Q: The target is a DUF3006 domain-containing protein from Rossellomorea: MNSGKYTVDQIENGIALLLWREEEEVRKELPVSMFPFKVKEGDIIKVINSGGELKFTQLKEETEAARKKADDLLNKLINKNK

The starting antibody Fv is: VH: EVQLVESGGGLVQPGGSLRLSCAASGFFIRLDVIHWVRQAPGKGLEWVASIMPSLDVTSYADSVKGRFTISADTSKNTAYLQMNSLRAEDTAVYYCARQEYDESSDPGSYRYYWGQGTLVTVSS VL: DIQMTQSPSSLSASVGDRVTITCRASQSSNIPVAWYQQKPGKAPKLLIYSTSNLQSGVPSRFSGSRSGTDFTLTISSLQPEDFATYYCQQEGVFRLTFGQGTKVEIK

The two are predicted to dock like this:
Amino acid sequence: MNSGKYTVDQIENGIALLLWREEEEVRKELPVSMFPFKVKEGDIIKVINSGGELKFTQLKEETEAARKKADDLLNKLINKNK
Amino acid sequence: EVQLVESGGGLVQPGGSLRLSCAASGFFIRLDVIHWVRQAPGKGLEWVASIMPSLDVTSYADSVKGRFTISADTSKNTAYLQMNSLRAEDTAVYYCARQEYDESSDPGSYRYYWGQGTLVTVSS
Amino acid sequence: DIQMTQSPSSLSASVGDRVTITCRASQSSNIPVAWYQQKPGKAPKLLIYSTSNLQSGVPSRFSGSRSGTDFTLTISSLQPEDFATYYCQQEGVFRLTFGQGTKVEIK
């Protein structure tokens, strides 16, 4: 598993699908219980792989920025179609 | 029913090689962590190696790095431990153990299931 | 790397005694601990997982707790079948760390 930033793309039946932000065709699946914190879809997670020792960190500021950007785009599209 | 069955143990000379197998049934190993843990005669439990197939992650104890290789074949639902350059101090019962996530809401909650072990003896 | 220091290394006790075994983690962390019982010639048997959760089929006289970096296994009233060796285990994901073991013997 490459170190880097991942997006939690989908959570189904307790399994999170992570997309590597450097190359989104790289996909990883893991149980949500492996995270030392609660996760939800759209979260951006940093993974550090040090010889098989994984460290997961929530990137709360980047997650909020990405959600705000998506909300602003949606609102722009809704207002354009009024 | 969850079962883990180790095989491939035996008597081997120093410098030799063995391949251990851990055949799993009652669950699929792809999303779990499979460990090898050994116990030398009269000694405590010593973690050896781990694999999680879905993440393509392996880790090793310092005492076995460069000599042992853990792998998995998810199509056969089996994990392996390839042991090379064996030494007398590698003599032990080798267990495989399943680390399953608990479906409760608590992060980091796991259940553990053990096989019966396979004996490896390294002796002249 | 977290080290697990288990104490005592052995103890003698009588049937009916309250027995306490401690594992101390070398660093503070949120990583839980499992406890195992092992009898000669058998695989370890899980007693407690996630620090305090009793495994199915394990008698209620076994309990687990935590105070800071100290993890404790307690047997409230020792039974003849409880004479065995006990191990704590740090529940890391890709690395397991075991205590050295505690042998519980008949006094």

Where do they meet?

A: Numbering each chain sequentially, heavy-chain CDR-H2 lies against target M1, K28 to L30, M34, G52 and L54. Light-chain F94 shares that largely hydrophobic patch, flanked by salt bridges from heavy-chain R30 to target E29 and light-chain R95 to target E53. All structures and binding effects here come from computer models, not measurements.

Q: In the first trial, how does heavy-chain L55M+Y101H+S109P affect binding?

A: Very negatively, by prediction. Previously, L55 in CDR-H2 rests against target M1, K28 and L30, while in CDR-H3, Y101 covers target P31 and S109 grazes target S33. The variant has no reliable pose, so its contacts are unknown and no single change can be blamed.

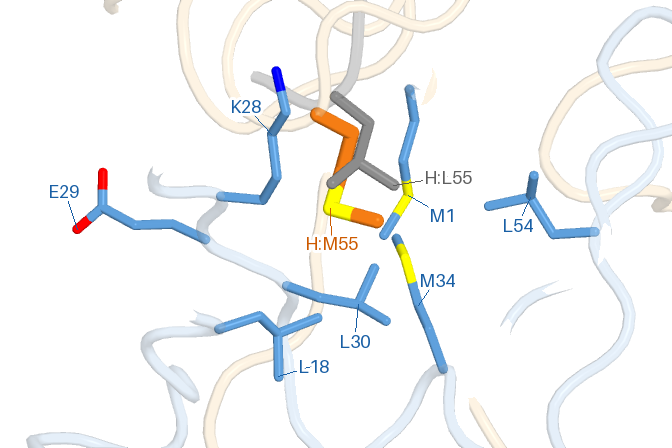
Heavy-chain L55M, old side chain gray and new orange, with target M1, K28 and L30 in blue. In every panel, a dashed line is a polar contact in that particular model; the discussion ignores those that don't recur across predictions.

Q: Is heavy-chain L31N+L55E+D56M worth synthesizing for tighter binding?

A: No, it is predicted to bind far worse. L31 in CDR-H1 lies against target I15 and E29, and D56 shares a backbone hydrogen bond with target M1. The variant cannot be placed confidently; making two interface leucines polar plausibly sacrifices hydrophobic contact.

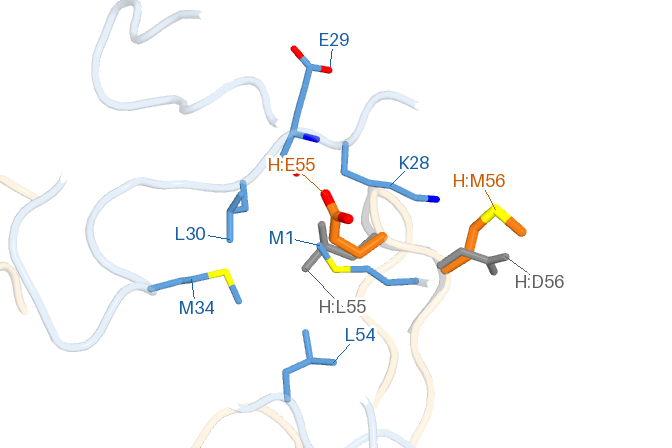
Heavy-chain L55E+D56M overlaid on the earlier pose, near target M1, K28 and L30.

Q: True or false: heavy-chain S54Y+S109H would outperform the running best.

A: False, it is expected to underperform badly. S54 in CDR-H2 hydrogen-bonds to the backbone of target E29. No dependable pose emerges, perhaps because tyrosine is too large for that close approach, though S109 changes too.

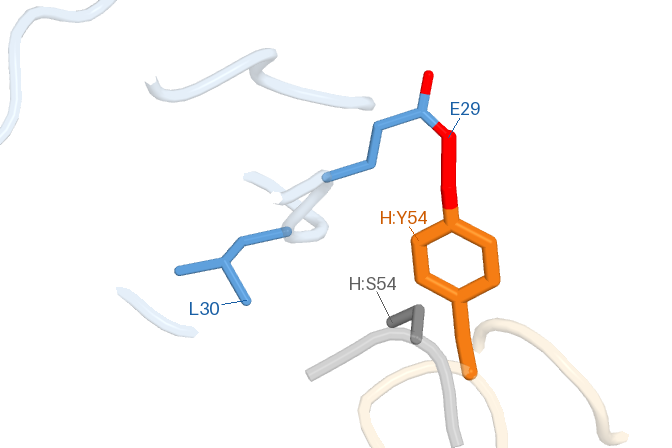
Heavy-chain S54Y beside target E29 and L30.

Q: Stronger or weaker for heavy-chain S54I+V57D+D106S?

A: Much weaker, the model suggests, with no settled pose. Isoleucine lacks the hydroxyl of S54, and aspartate puts a charge where V57 in CDR-H2 meets target M1, G52 and L54. Either could be costly. D106 in CDR-H3 only brushes target S33.

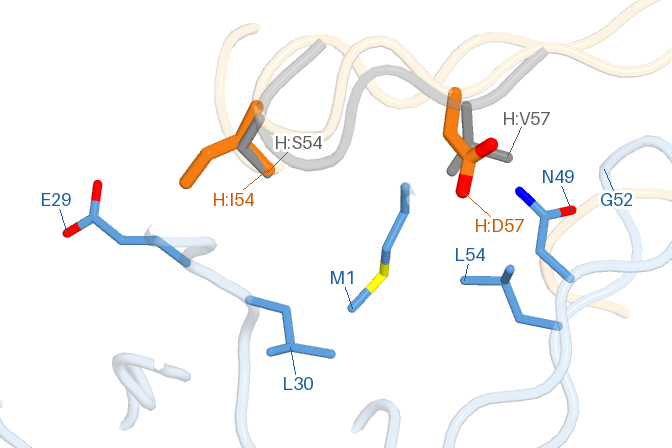
Heavy-chain S54I+V57D overlaid on the earlier pose, near target E29, G52 and L54.

Q: If the running best acquires heavy-chain L55F+S105P, which way does binding move?

A: Sharply downward in the prediction, and the placement is uncertain. A rigid ring may not fit the leucine's space by target K28 and L30. Proline could also distort CDR-H3, where S105 skims target K38.

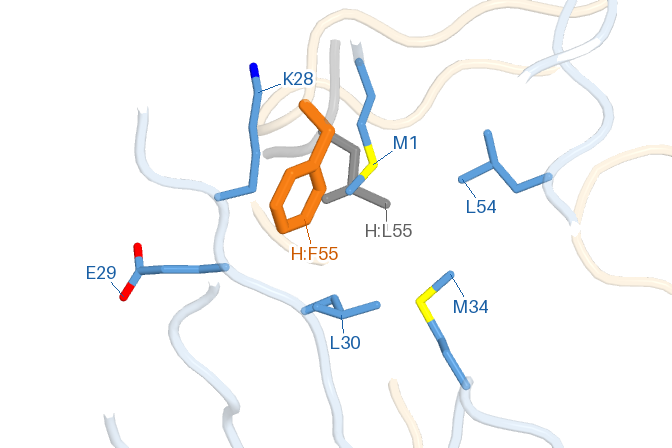
Heavy-chain L55F overlaid on the earlier pose, near target M1, K28 and L30.

Q: What is the impact of heavy-chain S109L + light-chain V93L?

A: The predicted effect is strongly negative, with no trustworthy pose. Heavy-chain S109 and light-chain V93, in CDR-L3, make only glancing contact with target S33 and M34 respectively, so the contacts do not explain this.

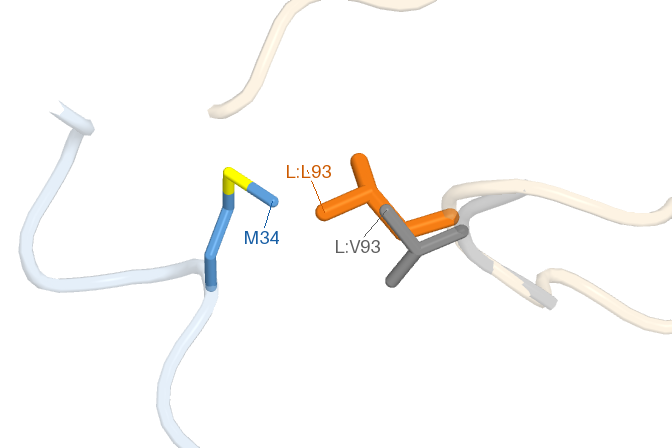
Light-chain V93L overlaid on the earlier pose, beside target M34.

Q: Does heavy-chain S59G+S109G merit making?

A: No, its modelled binding is far worse and its pose unresolved. S59 in CDR-H2 sits against target G52. Glycine removes that side chain, and two glycines may loosen the loops.

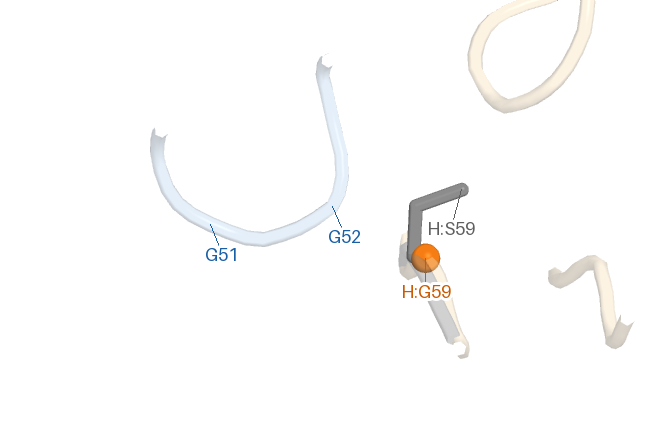
Heavy-chain S59G overlaid on the earlier pose, near target G51 and G52.

Q: True or false: heavy-chain D56S + light-chain F94L beats the running best.

A: False, it is predicted to fall far behind, without a reliable pose. Heavy-chain D56 bonds to target M1 through its backbone, which serine retains. Suspicion therefore leans toward light-chain F94 in CDR-L3, whose ring spans target M34, G52 and L54.

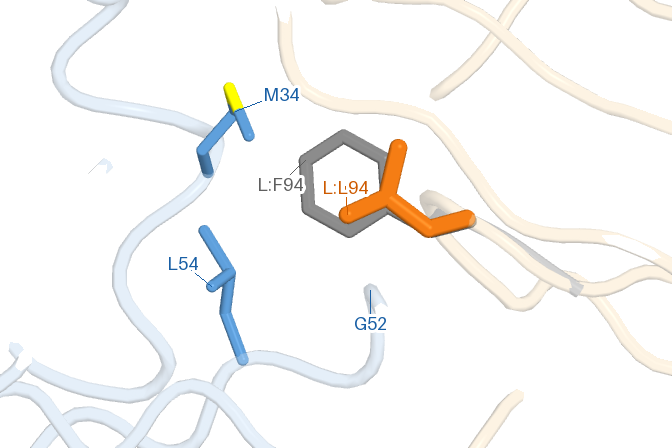
Light-chain F94L overlaid on the earlier pose, near target M34, G52 and L54.

Q: Which word fits heavy-chain S109G + light-chain F94Y+R95Y, stronger or weaker?

A: Weaker, by a wide computed margin, and the model cannot place it firmly. Light-chain Y94 would bring a hydroxyl to a hydrophobic patch, while Y95 gives up the salt bridge to target E53. Their effects cannot be separated from the glycine's.

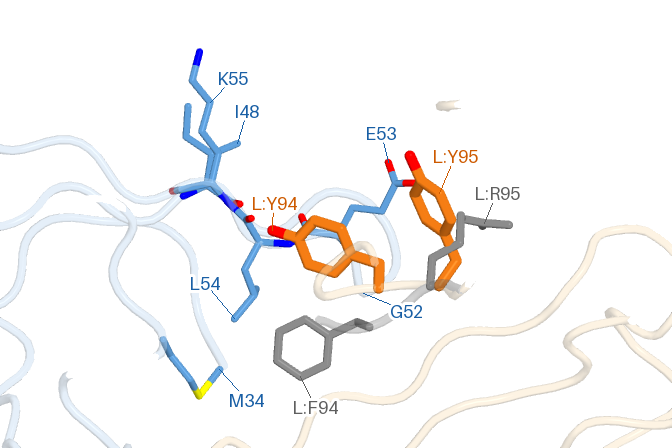
Light-chain F94Y+R95Y overlaid on the earlier pose, near target M34, E53 and L54.

Q: Suppose it gains heavy-chain S54R+P107H. Where does binding go?

A: Far downward, by prediction, with no convincing pose. P107 in CDR-H3 lightly touches target S33 and F35 to K38, and may shape its loop. Every larger replacement for heavy-chain S54 has fared poorly, suggesting limited room, though none comes alone.

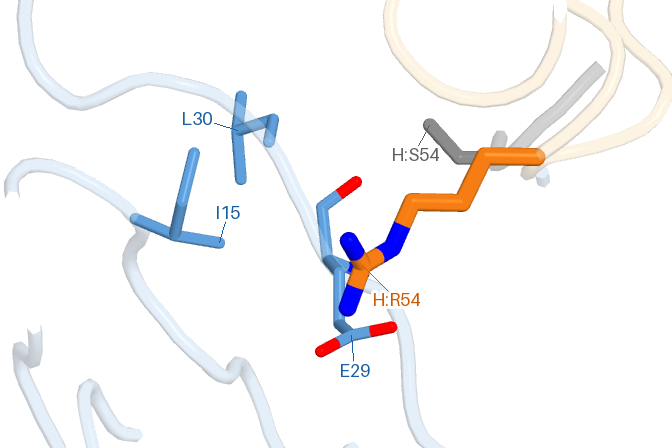
Heavy-chain S54R overlaid on the earlier pose, near target I15, E29 and L30.

Q: How would you describe the effect of heavy-chain E103I + light-chain I31K?

A: Positive, the model predicts, so this becomes the running best. Heavy-chain E103 in CDR-H3 has no steady contact, whereas isoleucine just reaches target N13, G14 and V32. Light-chain 31 in CDR-L1 has no lasting contact before or after. Trading an acid for a hydrophobic group and adding lysine may suit this acid-flanked site, but the contacts explain little.

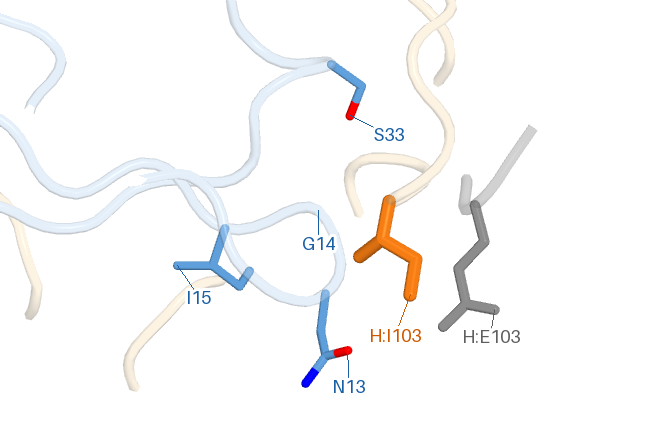
Heavy-chain E103I near target N13, G14, I15 and S33.

Q: Is heavy-chain Y110S + light-chain V93L worth synthesizing?

A: Yes, it is predicted to bind better, and both changes are carried forward. Light-chain V93 only grazes target M34, but the longer leucine settles against target L54 and F56, plausibly extending the hydrophobic contact. Heavy-chain 110 in CDR-H3 has no steady contact either way. Light-chain V93L fares badly in the earlier pairing, so context matters.

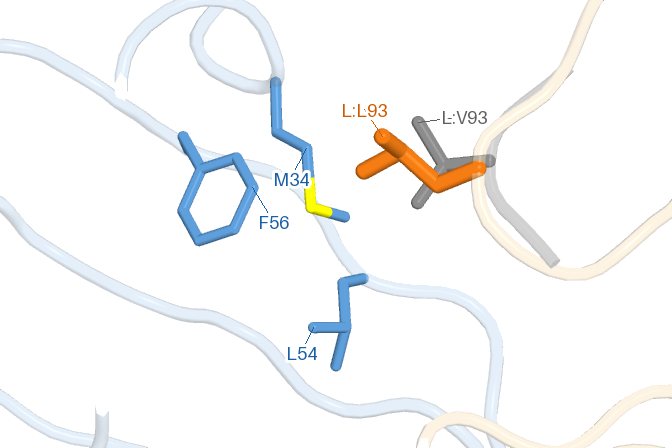
Light-chain V93L beside target M34, L54 and F56.

Q: True or false: heavy-chain R30Y+S109L + light-chain R95I would outperform the running best.

A: True in the prediction, and all three are kept. Heavy-chain Y30 in CDR-H1 replaces the salt bridge to target E29 with a hydrogen bond, while L109 still only brushes target S33. Light-chain I95 lies against target E53, whose salt bridge passes to light-chain K31. Heavy-chain L55 also reaches target M34, and heavy-chain S59 hydrogen-bonds to the backbone of target G52. The gain may reflect a closer overall fit.

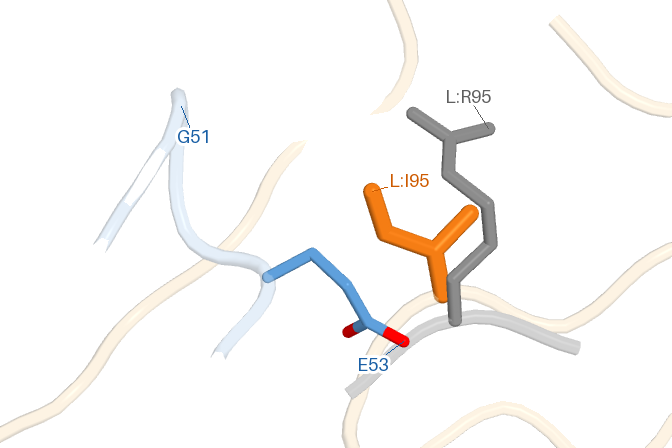
Light-chain R95I near target G51 and E53.

Q: Stronger or weaker with heavy-chain S105D+D106I?

A: Neither; predicted binding is about equal, so the running best stays. Both original residues skim target S33, as I106 still does. D105 gains a salt bridge to target K38, but light-chain K31 loses its bridge to target E53, and the two may cancel.

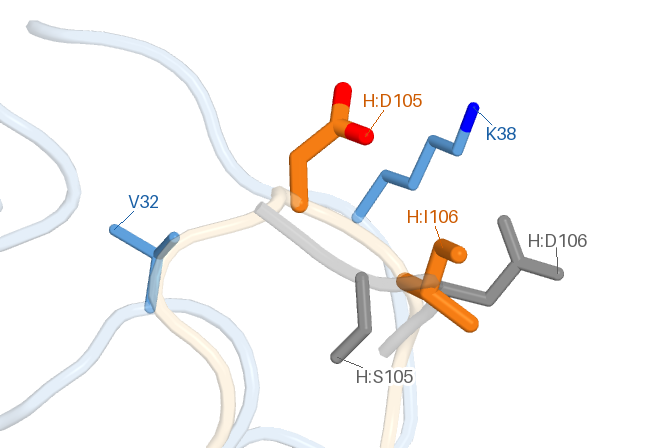
Heavy-chain S105D+D106I near target V32 and K38, with the old binder overlaid on the new pose.

Q: With heavy-chain Y101F + light-chain N30D, which way would binding move?

A: It stays about flat in the model, and neither is kept. Heavy-chain F101 covers target P31 and M34 just as tyrosine does, suggesting the hydroxyl is dispensable. Light-chain 30 in CDR-L1 makes no steady contact as either residue.

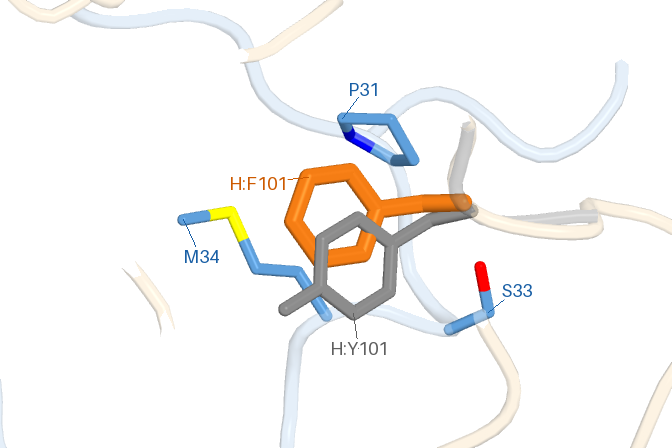
Heavy-chain Y101F beside target P31, S33 and M34.

Q: What impact does heavy-chain P107E + light-chain I95K have?

A: A large negative one is predicted. In the running best, heavy-chain P107 nestles against target P36 and F37, and light-chain I95 against target E53. Neither replacement holds a contact. The pose shifts, breaking the hydrogen bonds from heavy-chain S59 and G108 to target G52 and S33, and the light-chain K31 salt bridge. Long charged side chains seem poor substitutes for this compact packing.

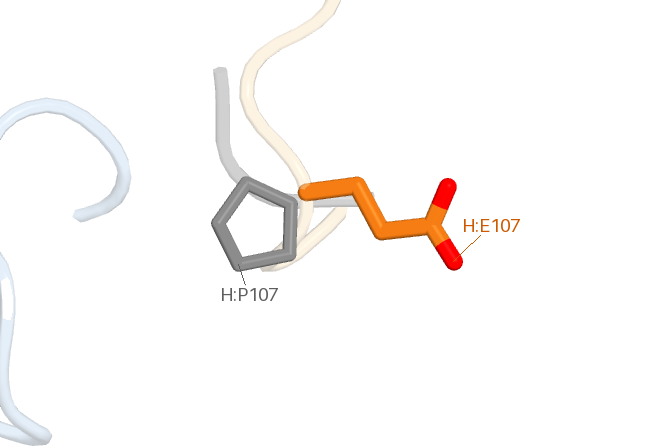
Heavy-chain P107E, with the old binder overlaid on the new pose and no target residue close enough to draw.

Q: Which design is best overall?

A: The one with heavy-chain R30Y+E103I+S109L+Y110S and light-chain I31K+V93L+R95I, predicted to bind far better than the start, with a confidently modelled interface: VH: EVQLVESGGGLVQPGGSLRLSCAASGFFIYLDVIHWVRQAPGKGLEWVASIMPSLDVTSYADSVKGRFTISADTSKNTAYLQMNSLRAEDTAVYYCARQEYDISSDPGLSRYYWGQGTLVTVSS VL: DIQMTQSPSSLSASVGDRVTITCRASQSSNKPVAWYQQKPGKAPKLLIYSTSNLQSGVPSRFSGSRSGTDFTLTISSLQPEDFATYYCQQEGLFILTFGQGTKVEIK

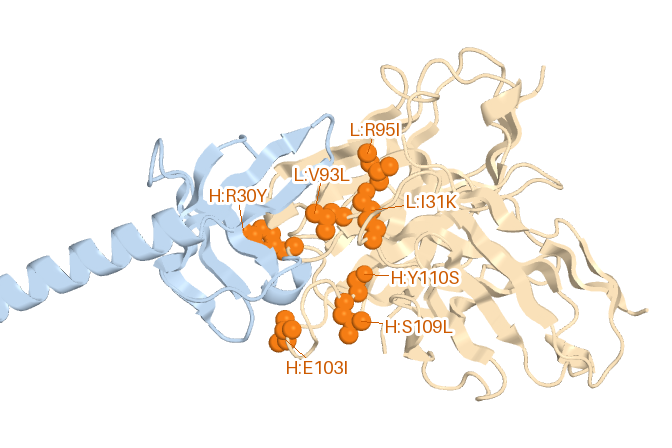
The final complex, target pale blue and binder pale orange, with changed side chains as orange spheres.

Q: What does this target want from a binder?

A: The predictions favor hydrophobic cover for target L30, M34, L54 and F56, supplied by heavy-chain M52 and L55 and light-chain L93 and F94. They also favor heavy-chain L31 against target I15, an aromatic ring at heavy-chain 101 over target P31, and proline at heavy-chain 107 against target P36 and F37.

Small residues at heavy-chain 54, 59 and 108 hydrogen-bond to the target's backbone. Target E29 accepts a hydrogen bond from heavy-chain Y30, and target E53 pairs with light-chain K31 while light-chain I95 lies alongside.

The predictions discourage enlarging heavy-chain S54, replacing heavy-chain L55 or light-chain F94, and putting charges at heavy-chain 57 or 107. These lessons are inferences, because every trial combines changes.